# Designing an antibody Fv against a glyoxalase family protein

The target is a glyoxalase/bleomycin resistance/dioxygenase family protein from Actinomycetes.

Target sequence: MSGLSGVHMVVYPARDLAAGIAVWTAALGRGPVYQNDDYATFSDGGVEIGLSRLPWVDHPLVFFKVEDVENAHRALIADGATALAQDAAGVLHPSDGGATGIVDVPGRRLAVLKAADGNLIGIAQDVPTSW

Starting Fv, with heavy (H:) and light (L:) chains each numbered sequentially: VH: DVQLQESGPSLVKPSQTLSLTCSVTGDSISFGIWSWIRKFPGNRLEYMGYVFLSGITNYNPSLKSRISITRDTSKNQYYLDLNSVTTEDTATYYCANRSRGYWGQGTLVTVSA VL: DIVLTQSPATLSVTPGNSVSLSCRASQSVKKYLHWYQQKSHESPRLLIKFAKTLVSGIPSRFSGSGSGTDFTLSINSVETEDFGMYFCQQINDWPSTFGGGTKLEIK

Computed backbone of the complex, before any changes:
């Protein structure tokens, strides 16, 4: 089994991040718990709602919590998923096995794969922000 | 294949600004965390700081107001500026990609009058 | 800052024998410790991440163990290409810090 533990966060595309923050602040009744120029997060009962202006987020992405993103990535590939990696423009494309597409951000390691049914699966590992 | 290459002066005078460039091929610096690390004589390593996403930075407090890390995504390069150097800043400077654990070959910078 | 103390400073070994390198943290870093190898005139190479996870492409004779404050890098049946410097790095607390290194040399 791939070791998916539960839904950790859902990230929505937000081409106009400020407008997206305003919409979700009104909808949730509270502002983001974190934001920068490219990304914002809201806390909603143990699940994060993320907004991203980055190109690789072009539809809602569901990220599952994993203990180790590289182990989970290998397990999902063994189960028939396709690794996705960012190109120079920041758009996700199938990788031919050389690039895992794992992206490190402060506090997290993330990857996106395409399952055999064509749906996108996000995986996220919590790490210290110092990493 | 991802490659990182440091470039800049090998000799800098005290009180000047040390400026280095990291040129990256095989990956985009717009994504991931791109770091500067230095190794002093005697093999002590120091994590200096990083740049990430649209230019978000985090710096070692020991370097505070002396350090600046910037980038130019059109050139796929990122930069280190270290102000007001002293002979204690003599070190080999590495650029590194945190996600993949790749380091450049390093460039020795000597701070000497 | 978290201080990492590596011991011994130098370890002499005959190829074919096994060795263990120690890294001790001044306070708990949980599992958030990496091991690097640096050979002469080369850049550092990541061997082990998160205390125990072997990096893809690294020979299986390398392994990591420990958590909290006490960590060990083990090399089973040392080969001639393994000689060089080994550093631990903690990534639990900012700023990230490194140990002083262990030099692995031929006996």
């Amino acid at each position: 089994m791939s070791g998916l533990s539960g839904v950790h966060m859902v990230v929505y595309p937000a081409r106009d991040l400020a407008a997206g923050i305003a919409v979700w602040t009104a909808a949730l009744g509270r502002g983001p718990v974190y934001q920068n120029d490219d990304y914002a997060t809201f806390s909603d009962g143990g699940v994060e709602i993320g907004l991203s202006r980055l190109p690789w987020v072009d539809h809602p992405l569901v990220f599952f919590k994993v203990e180790d993103v590289e182990n989970a990535h290998r397990a999902l590939i063994a189960d028939g998923a396709t690794a996705l990696a960012q190109d120079a423009a920041g758009v996700l494309h199938p990788s031919d096995g050389g690039a895992t597409g794992i992206v490190d951000v402060p506090g997290r390691r993330l990857a996106v794969l395409k399952a055999a049914d064509g749906n996108l699966i996000g995986i996220a590992q919590d790490v210290p922000t110092s990493w | 294949d991802v490659q990182l290459q440091e470039s800049g002066p090998s000799l800098v005078k005290p009180s000047q600004t040390l400026s280095l460039t990291c040129s990256v091929t095989g990956d985009s610096i717009s994504f991931g965390i791109w770091s500067w690390i230095r190794k002093f004589p005697g093999n002590r390593l120091e994590y200096m700081g990083y740049v990430f996403l649209s230019g978000i930075t985090n710096y070692n407090p020991s370097l505070k107001s002396r350090i600046s890390i910037t980038r130019d995504t059109s050139k796929n390069q990122y930069y280190l500026d270290l102000n007001s150097v002293t002979t204690e800043d003599t070190a080999t400077y590495y650029c590194a990609n945190r996600s993949r654990g790749y380091w450049g070959q390093g460039t020795l910078v000597t701070v000497s009058a | 800052d978290i201080v990492l103390t590596q011991s011994p400073a130098t370890l002499s070994v005959t190829p074919g024998n096994s060795v263990s390198l120690s890294c001790r943290a001044s306070q708990s870093v949980k599992k958030y410790l990496h091991w690097y190898q640096q050979k002469s005139h080369e850049s550092p190479r990541l061997l082990i991440k998160f205390a125990k996870t072997l990096v893809s492409g690294i020979p299986s004779r390398f392994s990591g163990s420990g958590s909290g404050t006490d960590f060990t890098l083990s090399i089973n049946s040392v080969e001639t290409e393994d000689f060089g410097m080994y550093f631990c790095q903690q990534i639990n607390d900012w700023p990230s810090t490194f140990g002083g290194g262990t030099k692995l040399e031929i006996k």

All structures and binding effects described here were computed, and none were measured.

## Round 1: H:S99N and L:F50Y

The starting design with H:S99N and L:F50Y was predicted to bind worse. H:S99, in CDR-H3, had hydrogen-bonded to target D104 through both backbone and side chain, while L:F50, in CDR-L2, had rested against target R109, V127 and W131. The mutant could not be placed reliably on the target. A longer polar side chain or an added ring hydroxyl might have fitted poorly, but the two effects could not be separated.

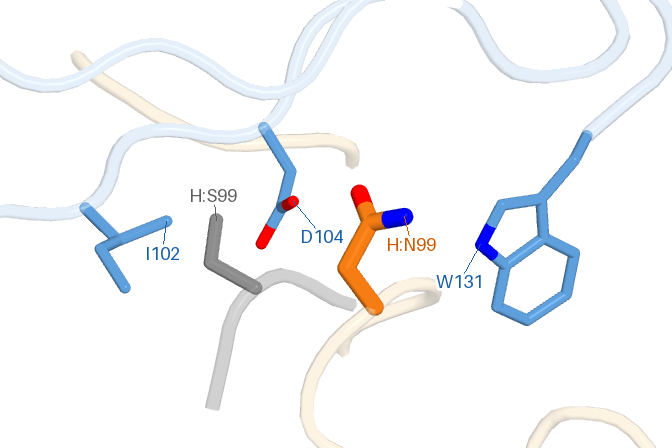
H:S99N is shown near target I102, D104 and W131, with the old side chain gray, the new one orange and target residues blue. Only one of the repeated predictions is pictured each time, with dashes for its possible hydrogen bonds; only those that persist from model to model count as bonds in the text.

## Round 2: H:F31Y and L:I91V

Pairing H:F31Y with L:I91V also gave a design predicted to bind worse than the start. H:F31, in CDR-H1, had lain against target Q86 and G90. L:I91, in CDR-L3, had touched target W131 and made a backbone hydrogen bond to target S130. One mutation added a hydroxyl and the other removed a carbon, and with no dependable model of the complex, neither could be singled out.

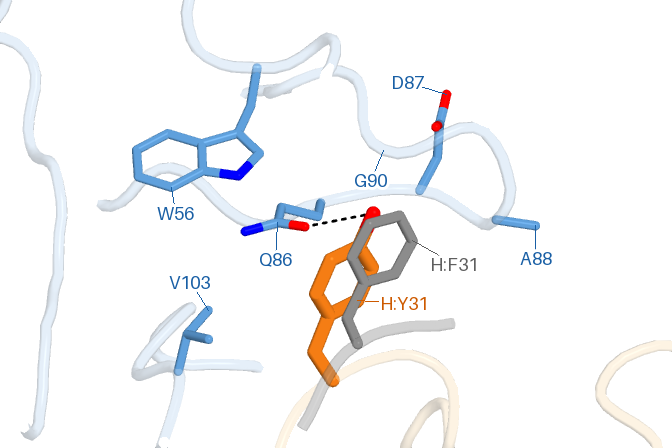
H:F31Y is shown with target W56, Q86, G90 and V103.

## Round 3: H:S99V and L:I91V

With H:S99V and L:I91V, the Fv was predicted to bind worse, so the start remained the best design so far. Valine lacked the hydroxyl that H:S99 had offered to target D104, and it was shorter than the isoleucine beside target W131. The binding geometry was again uncertain. L:I91V had now appeared in two unfavorable pairs, which cast suspicion on it without isolating it.

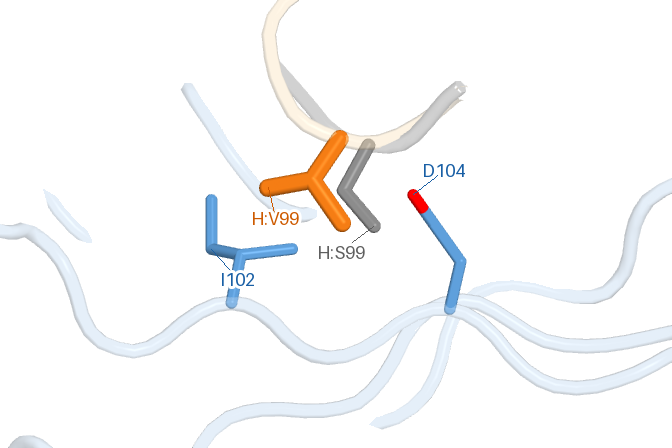
H:S99V is shown beside target I102 and D104.

## Round 4: H:G32K and H:S99V

The combination of H:G32K and H:S99V was predicted to bind better and became the best design so far. H:G32, in CDR-H1, had only grazed target V103 and D104. The lysine lay against D104 and hydrogen-bonded to the backbone of target I102. H:V99 gave up the serine's hydrogen bonds but made contact with target D104, R109 and W131.

Nearby, H:F31 gained a backbone-to-backbone hydrogen bond with target D104, and H:L53 reached target D38 and V105. Contacts from L:K49 to target E70 and from L:F50 to target V127 were lost. The lysine's reach and the valine's nonpolar surface could both have helped, and both mutations were carried forward.

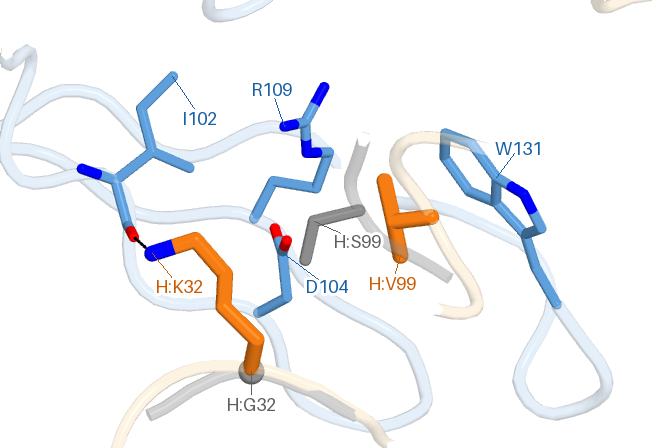
H:G32K and H:S99V are shown with target I102, D104, R109 and W131, with the old binder laid onto the new pose.

## Round 5: H:F52Y

Adding H:F52Y to the new design gave an Fv predicted to bind worse. This CDR-H2 ring sat against target V105 and P106 both before and after the mutation. The losses lay elsewhere: H:L53 left target D38, H:S54 lost its backbone hydrogen bond to the same residue, and H:R98 no longer leaned on target S130. The hydroxyl may have suited this nonpolar patch poorly and displaced the surrounding loop. Phenylalanine was retained.

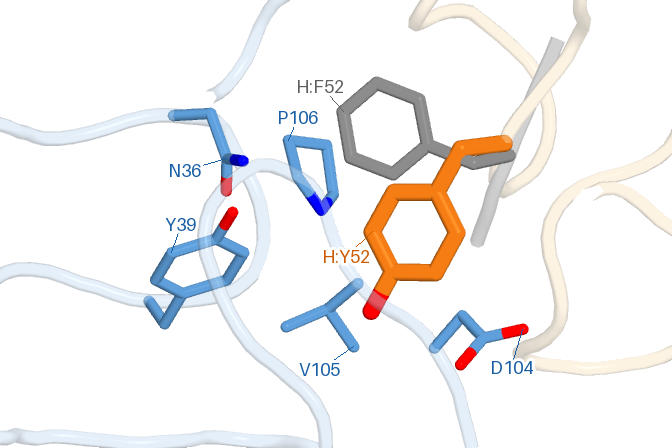
H:F52Y is shown among target N36, Y39, D104, V105 and P106.

## Round 6: H:R98Y and H:V99S

A design carrying H:R98Y and H:V99S was predicted to bind much worse than the best design so far. H:R98, in CDR-H3, had hydrogen-bonded to the backbone of target T129, S130 and W131, at the chain's C-terminal end. H:V99 had touched target D104, R109 and W131. No credible arrangement of the mutant complex emerged. A rigid ring may have been hard to accommodate at H:98, or the return to serine may have removed useful packing. Neither mutation was kept.

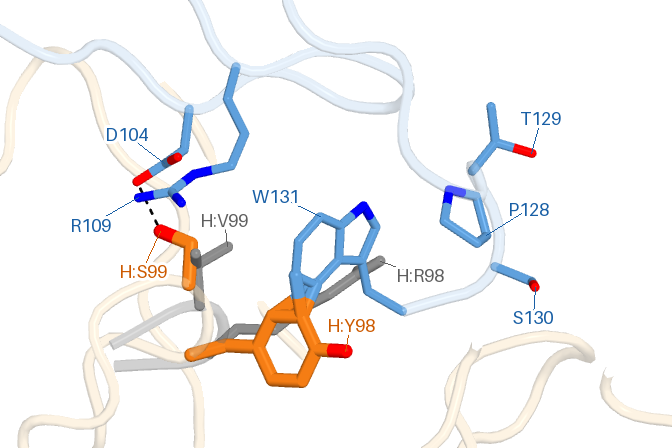
H:R98Y and H:V99S are shown with target D104, R109, T129, S130 and W131.

## Round 7: H:Y50L

On its own, H:Y50L produced an Fv predicted to bind far worse, and it was discarded. H:Y50, in CDR-H2, had rested on target P106, and the leucine variant had no well-defined position on the target. Aromatic rings often pack favorably against proline, so losing the flat face was a plausible cause. The tyrosine might also have supported neighboring binder residues.

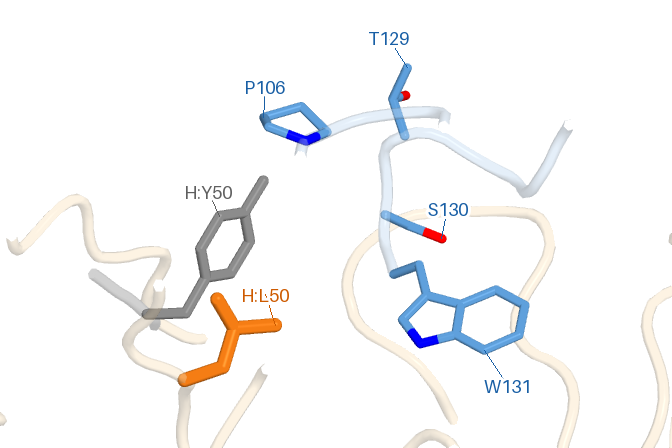
H:Y50L is shown near target P106, T129, S130 and W131.

## Round 8: H:F31Y

When H:F31Y was made alone, the design was predicted to bind better and became the best design so far. Like the phenylalanine, the tyrosine touched target W56, Q86, G90 and V103, and its backbone hydrogen-bonded to that of target D104. These unchanged contacts did not explain the gain, although a hydroxyl could plausibly suit a partly polar site. The same mutation had been part of an unfavorable pair in round 2, on a different background, so rejecting that pair had said little about this member.

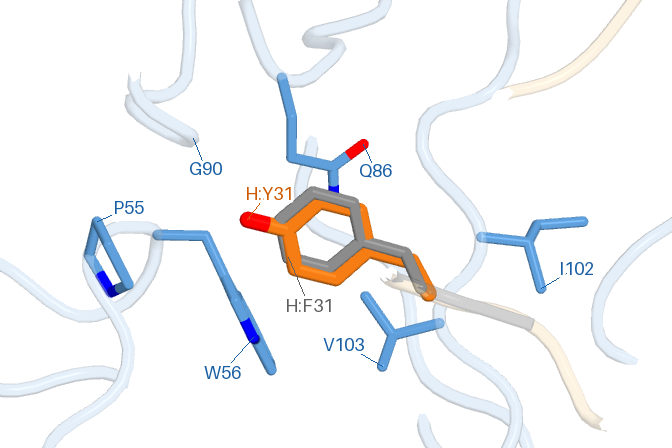
H:F31Y is shown with target P55, W56, Q86, G90, I102 and V103.

## Round 9: L:I91V

The single mutation L:I91V left the Fv predicted to bind much worse, and isoleucine stayed. L:I91 had packed against target W131, whereas the valine variant yielded no trustworthy complex. Both side chains are branched and hydrophobic, so the extra carbon of isoleucine probably mattered for filling the space beside the tryptophan. This reading also fitted rounds 2 and 3, though it did not clear the other mutations in those pairs.

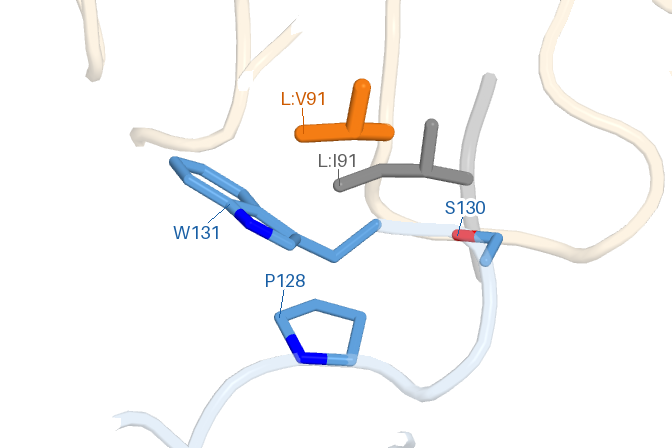
L:I91V is shown beside target P128, S130 and W131.

## Round 10: L:Y32I

The L:Y32I variant was predicted to bind far worse than the best design so far and was set aside. L:Y32, in CDR-L1, had lain against target P128. With isoleucine there, the placement of the Fv became unreliable. As in round 7, an aliphatic side chain had replaced a tyrosine next to a target proline, suggesting that hydrophobicity alone could not stand in for the ring.

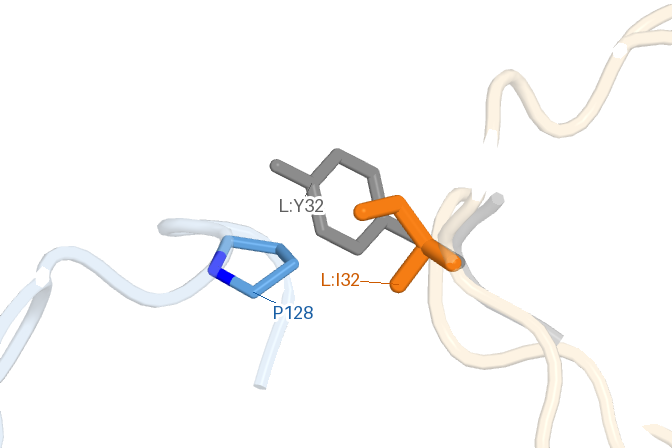
L:Y32I is shown next to target P128.

## Round 11: H:Y31W and H:L53M

Together, H:Y31W and H:L53M gave a design predicted to bind much worse, and neither was retained. H:Y31 had occupied the site formed by target W56, Q86, G90 and V103. H:L53, in CDR-H2, had touched target D38, L54 and V105. Tryptophan may have been too bulky, or flexible methionine may have filled the leucine's place poorly. The modelled complex was too uncertain to distinguish these possibilities.

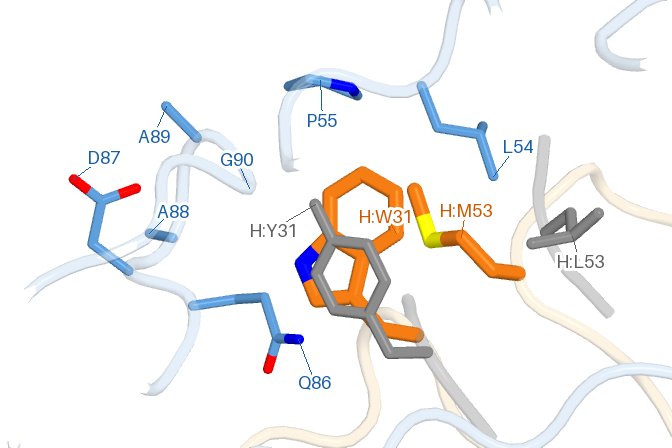
H:Y31W and H:L53M are shown near target L54, P55, Q86 and G90.

## Round 12: L:F50G

After L:F50G, the Fv was predicted to bind far worse, so the mutation was dropped. L:F50 had been in contact with target W131, and no convincing bound structure was obtained without it. Glycine removed the whole side chain and allowed more backbone freedom, either of which could have loosened the hold on the tryptophan. Tyrosine had been tried here only within a pair, leaving phenylalanine the best-supported choice.

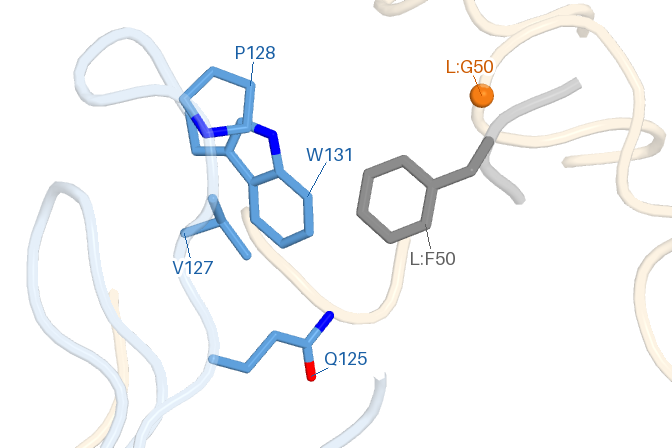
L:F50G is shown with target Q125, V127, P128 and W131.

## Round 13: H:R98L

With H:R98L, the design was predicted to bind much better and became the best design so far. The arginine had packed against target W131 and hydrogen-bonded to its backbone, whereas the leucine only brushed it. The new contacts came from other residues. Framework residue H:Y47 hydrogen-bonded to the backbone of target W131, while H:R100 formed a salt bridge with target D104 and a hydrogen bond to the backbone of target I102. Meanwhile H:K32 lost its contacts with I102 and D104, and H:V99 left D104.

The benefit therefore seemed indirect: a smaller, uncharged side chain may have let CDR-H3 and the target's tail settle differently. The bulkier tyrosine of round 6 might not have allowed this, although it was never tested alone.

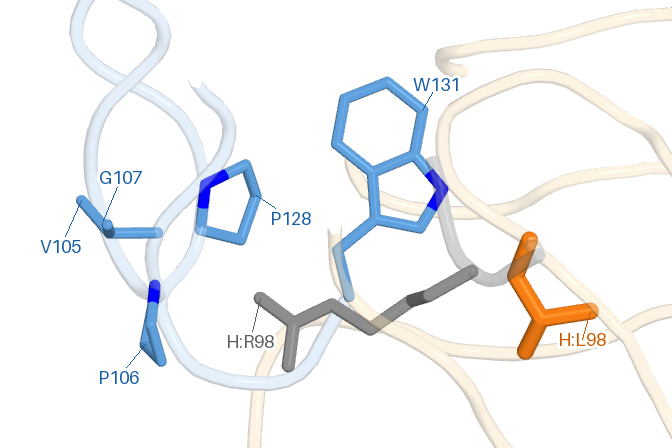
H:R98L is shown among target V105, P106, G107, P128 and W131.

## Round 14: H:Y31L

Introducing H:Y31L gave an Fv predicted to bind far worse, and tyrosine was kept. Leucine preserved the contacts with target W56, Q86 and V103 and the backbone hydrogen bond to target D104, but it did not reach target G90. Elsewhere, H:Y50 left target P106, H:L53 left target V105, and H:S54 lost its backbone hydrogen bond to target D38.

New contacts from H:Y47 to target W131, H:Y50 to the backbone of target T129, and H:V99 to target D104 evidently did not compensate. A ring of tyrosine's size may have helped seat the heavy chain, a reading consistent with all the residues tried at H:31.

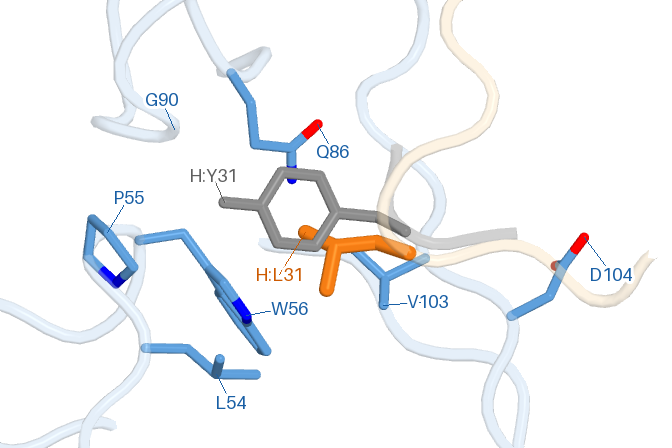
H:Y31L is shown with target W56, Q86, G90, V103 and D104.

## The final design

The best design overall came from round 13 and carried H:F31Y, H:G32K, H:R98L and H:S99V, with the light chain unchanged. It was predicted to bind much better than the start, and its interface was modelled with confidence.

Final sequence: VH: DVQLQESGPSLVKPSQTLSLTCSVTGDSISYKIWSWIRKFPGNRLEYMGYVFLSGITNYNPSLKSRISITRDTSKNQYYLDLNSVTTEDTATYYCANLVRGYWGQGTLVTVSA VL: DIVLTQSPATLSVTPGNSVSLSCRASQSVKKYLHWYQQKSHESPRLLIKFAKTLVSGIPSRFSGSGSGTDFTLSINSVETEDFGMYFCQQINDWPSTFGGGTKLEIK

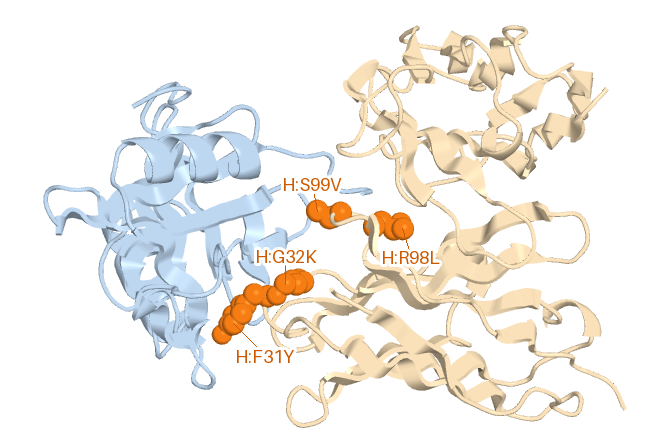
The whole final complex is shown with the target pale blue, the binder pale orange and the side chains that differ from the start as orange spheres.

## What the target wants from a binder

The predictions favored close packing around the target's C-terminal tail. Target W131 was surrounded by L:F50, L:I91 and H:V99, with hydrogen bonds from L:H34 and H:Y47, while L:W94 held target S130. Aromatic rings were preferred against the prolines, with L:Y32 at target P128 and H:Y50 and H:F52 at target P106.

Along the target strand containing V103 to V105, the predictions favored tyrosine at H:31, with its backbone bonded to target D104. The final model also placed nonpolar H:I33 and H:L53 against target V105, and paired H:R100 with target D104 and H:S54 with target D38. Leucine was preferred to arginine at H:98 despite making little contact itself. H:K32 and H:V99 were supported only as a pair.

The changes to avoid, according to the predictions, were replacing the rings at H:31, H:50 or L:32 with aliphatic side chains, shrinking L:F50 or L:I91, and adding a hydroxyl to H:F52.